# Substitutions in a nanobody against a methylamine utilization protein

The target is a methylamine utilization protein from Gammaproteobacteria.

Target sequence: MLSKKSVVAGLVMMFVLTNASAADHTIMQNSKSFKLAGSQIEEMTIKAGDTIHFKNEDPFFHNIFSLSDLKTFDLGSYPAGESKAVVFDAAGEVEVECAIHPQMYLLLTVE

Starting nanobody, numbered sequentially along the chain: QVQLQESGGGLVQAGGSLRLSCAASGRTSGIRVMGWFRQAPGKEREFVAAVNWRISQTYYADSVKGRFTISRDNAKNTVFLQMNSLKPEDTAVYYCAGSVGTYRRFNPENIDYWGKGTQVTVSS

In silico complex, binder last:
């Protein structure tokens, strides 16, 4: 009697889980403008799931808010040296402003 | 300098429709919001509708929701107000307005550019 032994070669497929890690961005509020890495900006592109930290680097209060339907928020006023963070989960465009200084404007494109 | 030119006003019977147009000319690149206000005799100028130039977002006064539609043609720097189901209380001078600010500041005190106005009269 010949016993058939089935040898199943187990292929261990190492699945590389590519986690698209959400990024953290820091935008400074300085000289009544939004700055990224020291340069004044009015537009920025980020990925869905990213967080932006808005840091007040002026000697007076700032605010951060948006009336965009995609992401509506008002995080109130905060003094020099403090930060507020916003997570942008949905792809699209969001206008971000300071309620105190109407010249401050940032258009975010979320991909 | 920016100039706003309205057209499309006139006399219409209640229940009728009119389409207003506002063409912006000049240095228009800074405009972020365009829209319409109206003023009836003896009343304050009141908000009607607006459209955000940068994002696809529109805004309406409660009194016109479902009856009026604002739209834009960015290639021509033109905003339209389609007014349906018109009522006698819609009778007013309609003013095109443009602002370099965002919608939050879209009120008469902060409007940067006004048109000359166009009369809309709705008879019963």
């Amino acid at each position: 009697m010949l016993s058939k032994k089935s040898v199943v070669a187990g292929l261990v497929m190492m699945f590389v889980l590519t986690n698209a890690s959400a990024a953290d961005h820091t935008i400074m509020q300085n000289s009544k403008s939004f700055k990224l890495a020291g340069s004044q900006i009015e537009e920025m592109t980020i990925k869905a799931g990213d967080t932006i930290h808005f840091k007040n680097e002026d000697p007076f209060f700032h605010n951060i808010f948006s009336l965009s339907d995609l992401k509506t928020f008002d995080l109130g006023s905060y003094p020099a040296g403090e930060s507020k963070a916003v997570v942008f989960d949905a792809a699209g465009e969001v206008e971000v402003e300071c309620a105190i200084h109407p010249q401050m404007y940032l258009l975010l494109t979320v991909e | 300098q920016v100039q706003l030119q309205e057209s499309g006003g006139g006399l219409v019977q209640a229940g009728g429709s009119l389409r207003l147009s506002c063409a912006a000319s000049g240095r228009t690149s800074g405009i972020r919001v365009m829209g319409w206000f109206r003023q009836a005799p003896g009343k304050e100028r009141e908000f009607v509708a607006a459209v955000n130039w940068r994002i696809s977002q529109t805004y309406y006064a409660d009194s016109v929701k479902g009856r009026f539609t604002i739209s834009r043609d960015n290639a021509k720097n033109t905003v339209f107000l389609q007014m349906n189901s018109l009522k006698p209380e819609d009778t007013a001078v309609y003013y095109c307005a443009g602002s370099v600010g965002t919608y939050r500041r879209f009120n008469p005190e902060n409007i940067d550019y006004w048109g000359k106005g166009t009369q809309v009269t709705v008879s019963s």

All structures and binding outcomes here are computed predictions, and none is measured in an assay.

## Trial 1: p.Asn52Ser

The binder's Asn52, in CDR2, hydrogen-bonds to Glu95 on a target strand. The predicted reading of p.Asn52Ser is a loss in affinity, so the starting design remains the parent.

Serine keeps the bond, but neighboring contacts shift. The binder's Ile55 trades target Ser68 for Leu107, its Tyr103 meets target Leu67, and its Gln57 loses a hydrogen bond to that leucine's backbone. The cost may lie in this rearrangement.

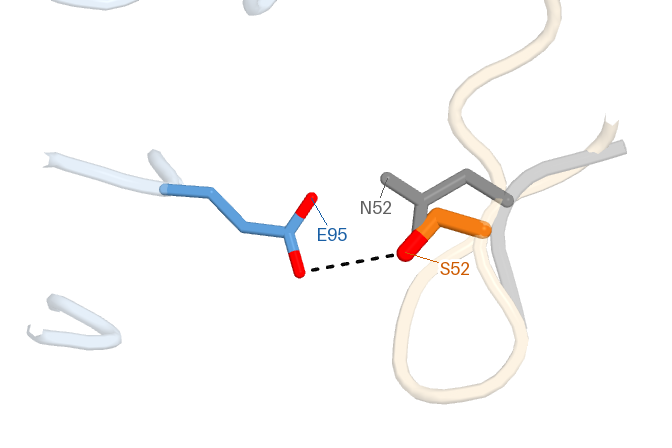
Close-up of p.Asn52Ser with target Glu95, showing the old side chain in gray, the new one in orange and the target in blue. Here and below, any dashes link polar atoms that lie close in one sampled model; a bond that most other predictions lack is treated as absent in the text.

## Trial 2: p.Arg54Ala

The binder's Arg54, also in CDR2, forms a salt bridge with target Glu43. With p.Arg54Ala in place, the binder is predicted to underperform the parent by far, and the substitution is dropped.

No reliable binding arrangement emerges. Alanine probably gives up the charge pair without offering a polar contact in exchange.

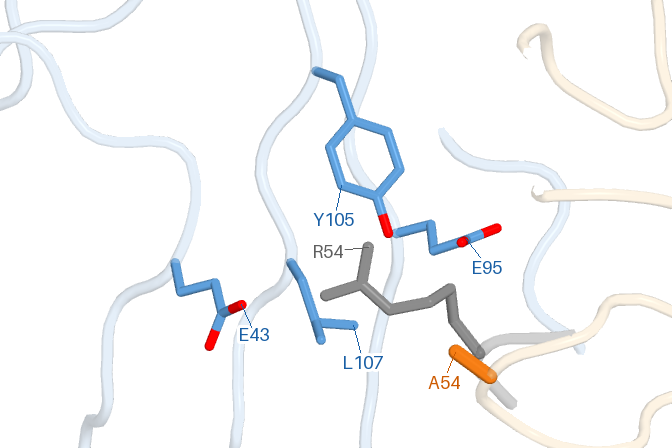
p.Arg54Ala overlaid on the parent's pose, with target Glu43, Glu95, Tyr105 and Leu107.

## Trial 3: p.Ile55Arg

The binder's Ile55, in CDR2, rests against target Ser68, Glu93 and Glu95. Relative to the parent, p.Ile55Arg greatly weakens the predicted association and is discarded.

The variant has no dependable placement on the target. Although nearby glutamates might seem to invite arginine, the site may need the compact, branched shape of isoleucine more than a positive charge.

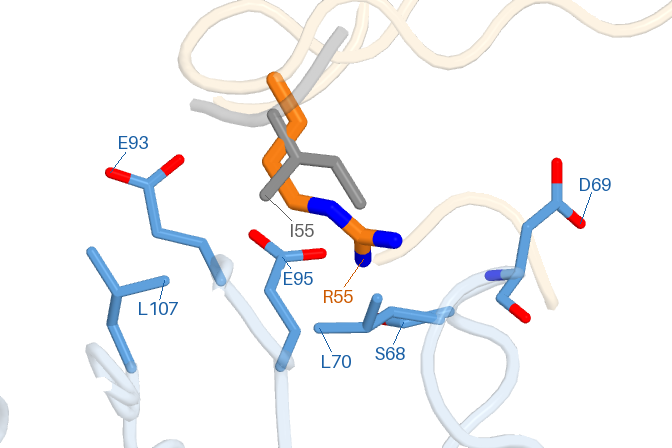
p.Ile55Arg overlaid on the parent's pose, near target Ser68, Glu93 and Glu95.

## Trial 4: p.Arg54Gln

Glutamine replaces the binder arginine that pairs with target Glu43. The substitution is expected to make the binder bind far worse, and the parent stands.

The modelled complex is too uncertain to assign contacts. Glutamine cannot form a salt bridge, and its amide apparently finds no compensating partner in this parent.

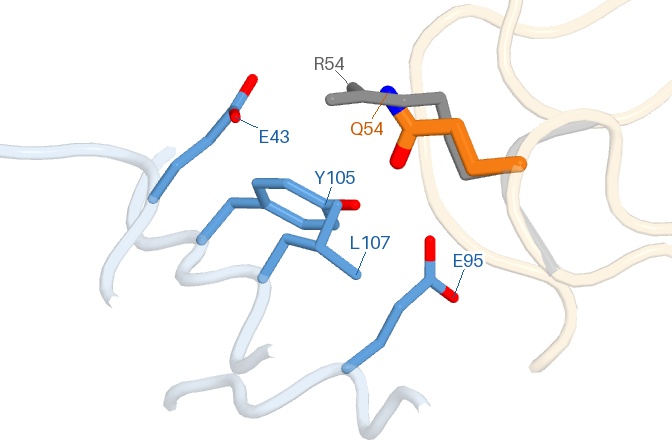
p.Arg54Gln overlaid on the parent's pose, with target Glu43, Glu95, Tyr105 and Leu107.

## Trial 5: p.Asn52Phe + p.Arg54Lys + p.Thr102Ile

The binder's Asn52 and Arg54 engage target Glu95 and Glu43, respectively. Its Thr102, in CDR3, hydrogen-bonds to target Glu97 and lies against target Tyr105. Incorporating all three substitutions is predicted to reduce affinity sharply, and none is kept.

No credible complex results. Lysine preserves the charge, but phenylalanine and isoleucine put hydrocarbon where polar groups meet carboxylates. That mismatch is a plausible cause, though the effects cannot be separated.

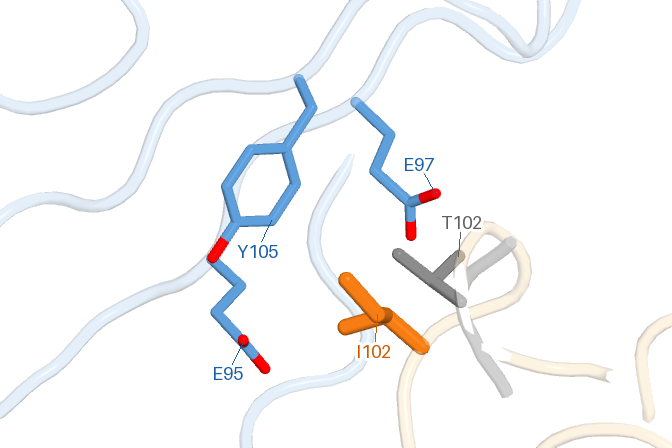
p.Thr102Ile with target Glu95, Glu97 and Tyr105.

## Trial 6: p.Asn52Asp

Aspartate replaces the binder amide that hydrogen-bonds to target Glu95. The computed binding outlook is strongly negative, so the parent is unchanged.

The binder's position becomes uncertain. Aspartate has nearly the shape of asparagine, which points to charge as the likely problem: a hydrogen-bond donor becomes a carboxylate facing another carboxylate.

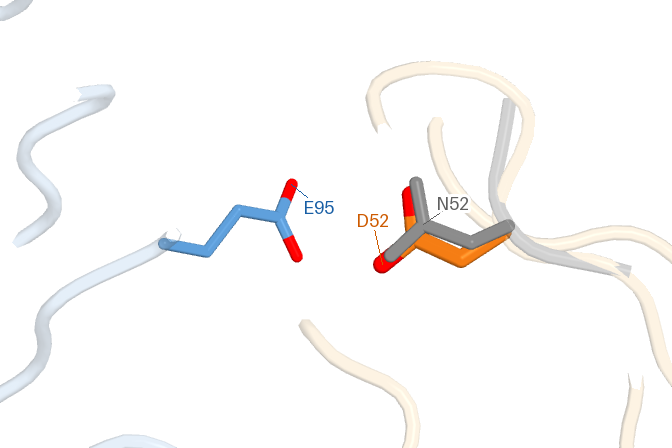
p.Asn52Asp overlaid on the parent's pose, with target Glu95.

## Trial 7: p.Arg54Asn + p.Gly101Phe + p.Arg105Trp + p.Asn107Thr

The binder's Arg54 pairs with target Glu43. In CDR3, its Arg105 contacts target Pro102, while its Gly101 and Asn107 have no steady partners. The predicted reading of this set is a large gain in affinity, and the variant becomes the parent.

The binder's Asn54 hydrogen-bonds to target Tyr105 and lies against target Leu107. Its Phe101 meets target Pro102, and its Trp105 covers target Ala99, Ile100 and Pro102. Binder Thr107 remains unengaged, and Ile55 loses contact with target Ser68.

The aromatic rings plausibly bury a nonpolar target loop, though no substitution can be credited alone. The salt bridge to Glu43 is evidently dispensable in this combination.

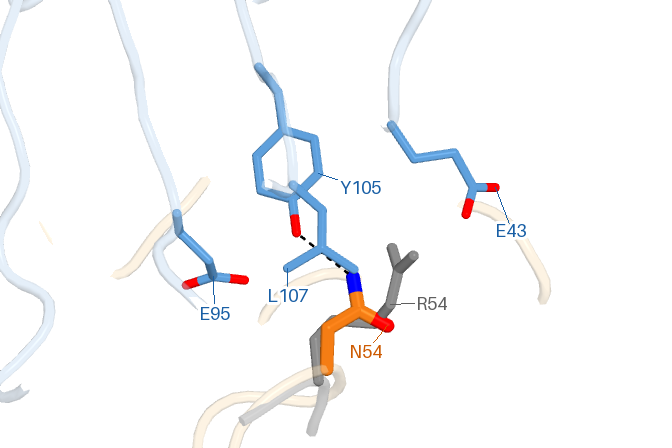
p.Arg54Asn with target Glu43, Glu95, Tyr105 and Leu107.

## Trial 8: p.Asn54Arg + p.Phe101Gly + p.Arg104Gly

The binder's Asn54 engages target Tyr105 and Leu107, and its Phe101 touches target Pro102. Its Arg104, in CDR3, contacts target Phe65 and Ala99 and hydrogen-bonds to the latter's backbone. With these substitutions in place, the binder is predicted to fall far short of the parent, which is retained.

No trustworthy pose is found. The glycines remove packing surface and may loosen CDR3, a cost that restoring arginine at position 54 apparently cannot offset.

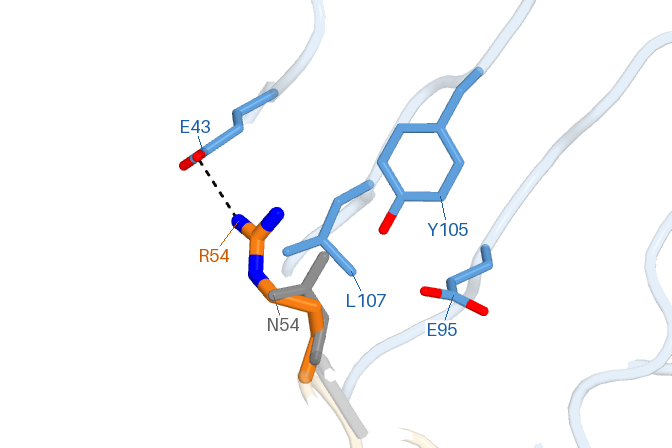
p.Asn54Arg with target Glu43, Glu95, Tyr105 and Leu107.

## Trial 9: p.Asn52Tyr + p.Asn54Tyr + p.Ile55Arg + p.Arg104Gln

The binder's Asn52 and Ile55 both meet target Glu95. Its Asn54 engages target Tyr105 and Leu107, and its Arg104 reaches target Phe65 and Ala99. Relative to the parent, the set greatly weakens the predicted association and is not adopted.

The contacts cannot be resolved. Three larger side chains probably crowd CDR2 against the target's strands, and p.Ile55Arg is already unfavorable alone in the starting design.

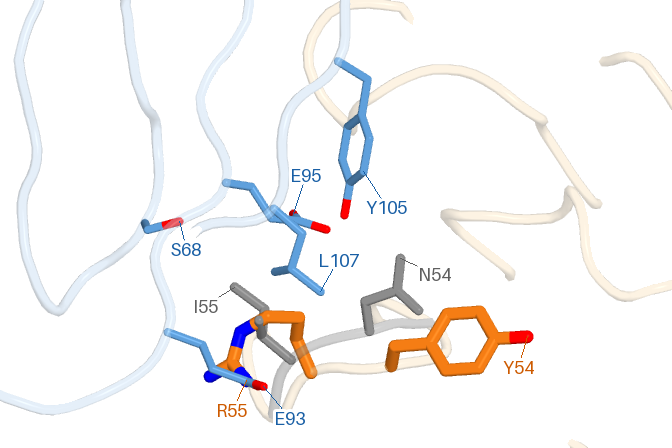
p.Asn54Tyr and p.Ile55Arg overlaid on the parent's pose, with target Ser68, Glu93, Glu95, Tyr105 and Leu107.

## Trial 10: p.Ile55Ser + p.Gln57Tyr + p.Tyr103Leu

The binder's Ile55 contacts target Glu95, and its Tyr103, in CDR3, grazes target Leu67. Its Gln57, in CDR2, lies along target Ser68 and Asp69, hydrogen-bonding to the backbone of Leu67 and Asp69 and to the Asp69 side chain. These substitutions are expected to make binding far worse, and are discarded.

The binder has no well-defined placement. Tyrosine is unlikely to reproduce the bonding of the glutamine amide, and serine offers little packing surface. Either loss could be responsible.

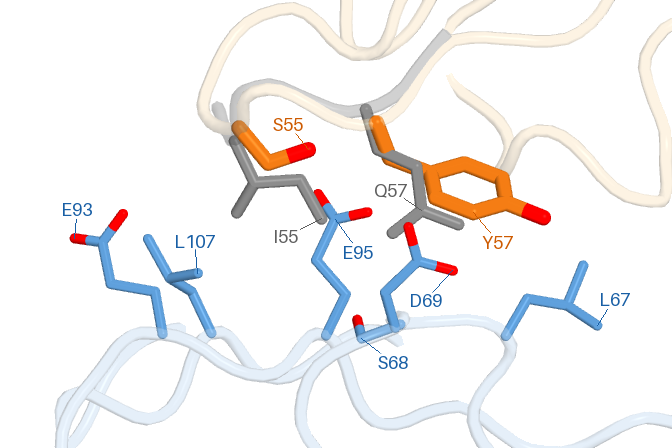
p.Gln57Tyr and p.Ile55Ser overlaid on the parent's pose, near target Leu67, Ser68, Asp69 and Glu95.

## Trial 11: p.Asn52Ser

The binder's Asn52 still hydrogen-bonds to target Glu95, now in the parent from trial 7. Incorporating p.Asn52Ser is predicted to boost affinity, and this variant becomes the parent.

Serine only brushes Glu95, while the binder's Ile55 regains target Ser68. The smaller residue may let CDR2 settle better now that position 54 is asparagine. The contrast with trial 1 shows that a substitution's predicted effect can reverse with the surrounding sequence.

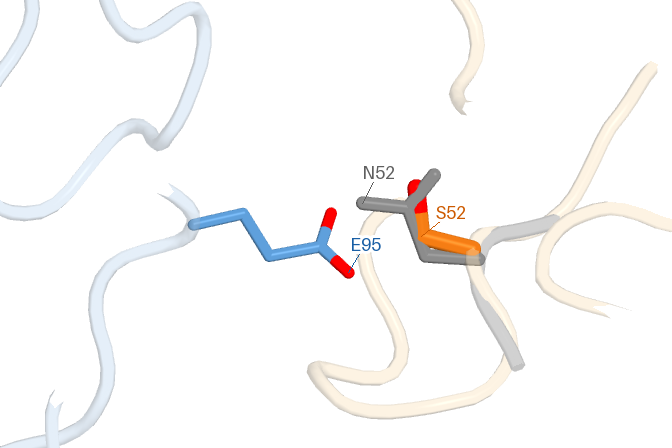
p.Asn52Ser with target Glu95.

## Trial 12: p.Ser56Gly + p.Phe101Leu + p.Arg104Ala

The binder's Ser56, in CDR2, has no steady target contact. Its Phe101 touches target Pro102, and its Arg104 contacts target Phe65 and Ala99, bonding to the Ala99 backbone. The computed binding outlook for the set is positive, and all three substitutions enter the parent.

The binder's Leu101 reaches both Pro102 and Gln103 of the target, and its Ala104 keeps only target Phe65. Binder Ser52 forms a hydrogen bond to target Glu95, Trp105 loses target Ile100, and Gly56 makes no lasting contact. Smaller side chains may allow a closer fit, but their individual contributions are unknown.

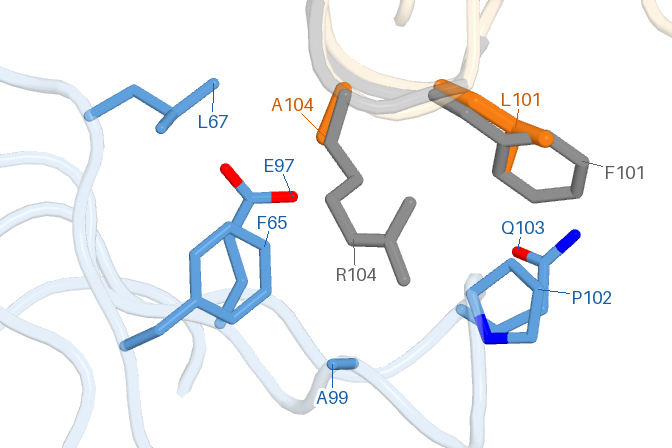
p.Arg104Ala and p.Phe101Leu near target Phe65, Ala99, Pro102 and Gln103.

## Trial 13: p.Ser52Ala + p.Leu101Ile + p.Trp105Asn

The binder's Ser52 bonds to target Glu95, its Leu101 contacts target Pro102 and Gln103, and its Trp105 covers target Ala99 and Pro102. The predicted reading is a large loss in affinity, so the parent stays.

Each position gives something up. The binder's Ala52 cannot hydrogen-bond through its side chain, its Ile101 retains only target Pro102, and its Asn105 merely skims that proline. The result probably reflects both lost polar bonding and reduced nonpolar coverage.

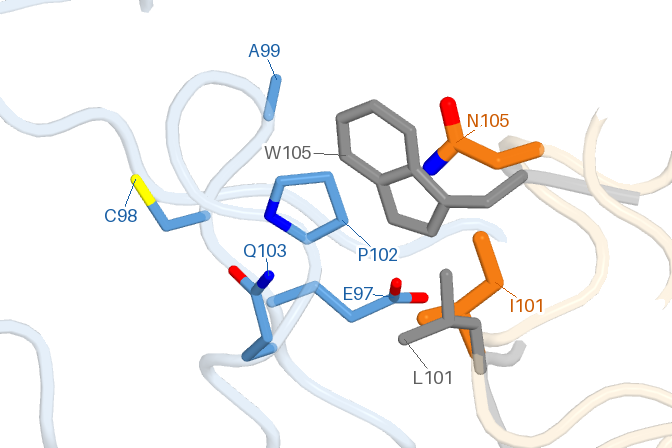
p.Trp105Asn and p.Leu101Ile near target Ala99, Pro102 and Gln103.

## Trial 14: p.Ile55Met + p.Tyr59Leu + p.Leu101Glu

The binder's Ile55 rests on target Glu93 and Glu95, its Tyr59 in CDR2 lightly touches target Leu67, and its Leu101 meets target Pro102 and Gln103. With these substitutions in place, the binder is predicted to underperform the parent badly, and they are dropped.

No convincing complex forms in the prediction. Glutamate brings negative charge to a nonpolar contact on an acidic face, and methionine lacks isoleucine's branching. Both are plausible liabilities.

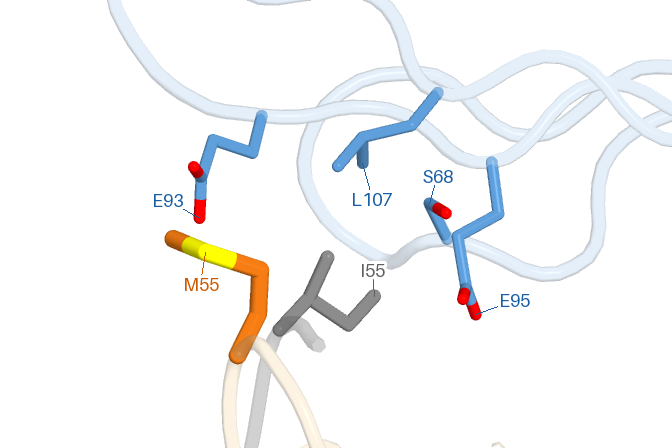
p.Ile55Met overlaid on the parent's pose, with target Ser68, Glu93, Glu95 and Leu107.

## Trial 15: p.Gly56Ser + p.Thr58Ala + p.Trp105Ser

The binder's Gly56 and Thr58, in CDR2, have no steady partners, while its Trp105 covers target Ala99 and Pro102. Relative to the parent, the set weakens the predicted association and is not kept.

Positions 56 and 58 remain unengaged, and the binder's Ser105 hardly reaches target Pro102. Its Tyr103 gains contact with target Leu67, but its Ser52 loses the bond to target Glu95. Removing the indole ring is a likely contributor, consistent with trial 13.

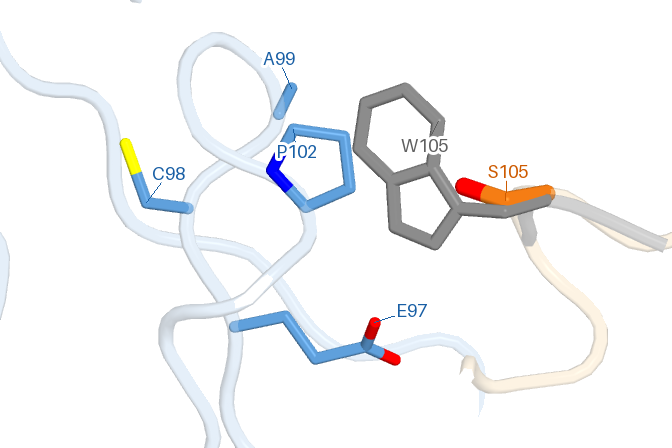
p.Trp105Ser with target Glu97, Cys98, Ala99 and Pro102.

## Trial 16: p.Ile55Leu + p.Leu101Met + p.Ala104Glu

The binder's Ile55 contacts target Glu93 and Glu95, its Leu101 meets target Pro102 and Gln103, and its Ala104 touches target Phe65. These substitutions are expected to make binding far worse, and the parent is retained.

The pose is again unreliable. A carboxylate beside Phe65, on a face that also carries Glu97, seems the least suitable change, although the two conservative replacements may also disturb the fit.

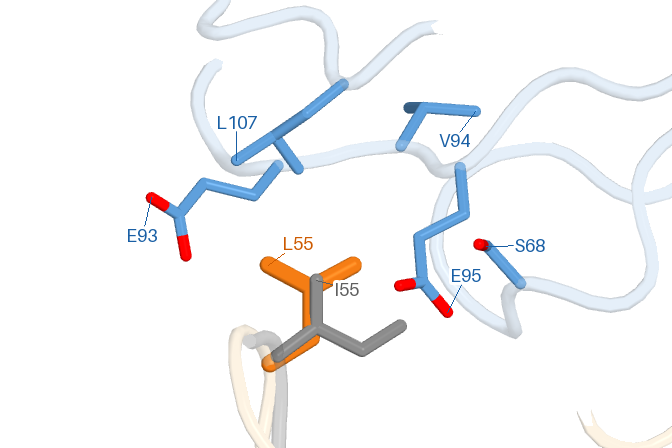
p.Ile55Leu overlaid on the parent's pose, near target Ser68, Glu93, Glu95 and Leu107.

## The final design

The best design is the variant from trial 12, carrying p.Asn52Ser + p.Arg54Asn + p.Ser56Gly + p.Gly101Leu + p.Arg104Ala + p.Arg105Trp + p.Asn107Thr. It is predicted to bind far better than the starting nanobody, with a confidently modelled interface.

Final sequence: QVQLQESGGGLVQAGGSLRLSCAASGRTSGIRVMGWFRQAPGKEREFVAAVSWNIGQTYYADSVKGRFTISRDNAKNTVFLQMNSLKPEDTAVYYCAGSVLTYAWFTPENIDYWGKGTQVTVSS

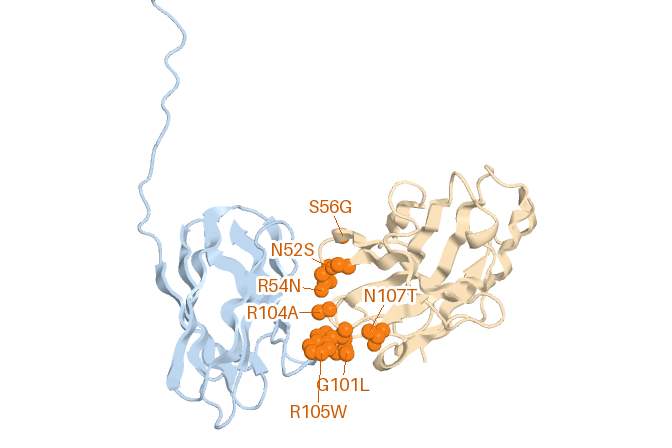
The whole final complex, with the target in pale blue, the binder in pale orange and side chains that differ from the start as orange spheres.

## What the target asks of a binder

On the target's strands, the predictions favor small, neutral hydrogen-bonding residues: binder Ser52 for Glu95, Asn54 for Tyr105, and Thr102 for Glu97. The preferences at 52 and 54 appear to depend on the rest of the binder. Binder Ile55 supplies branched packing against target Glu93 and Glu95, and every variant replacing it fares far worse, although only arginine is tested alone.

On the target's loops, the predictions favor a binder amide, Gln57, along Leu67 to Asp69, and nonpolar cover around Pro102 from binder Leu101 and Trp105. Alanine suffices at binder position 104, against target Phe65. In CDR1, binder Arg32 pairs with target Glu42 and lies against target Tyr105, though its importance is untested.

The predictions disfavor acidic residues at binder position 52 and, on the evidence of combined substitutions, at 101 and 104. The same qualified evidence argues against aromatic bulk at 52, 54 and 57, and small polar residues at 105. Despite the target's many carboxylates, the favored design relies more on neutral hydrogen bonds and close packing than on added positive charge.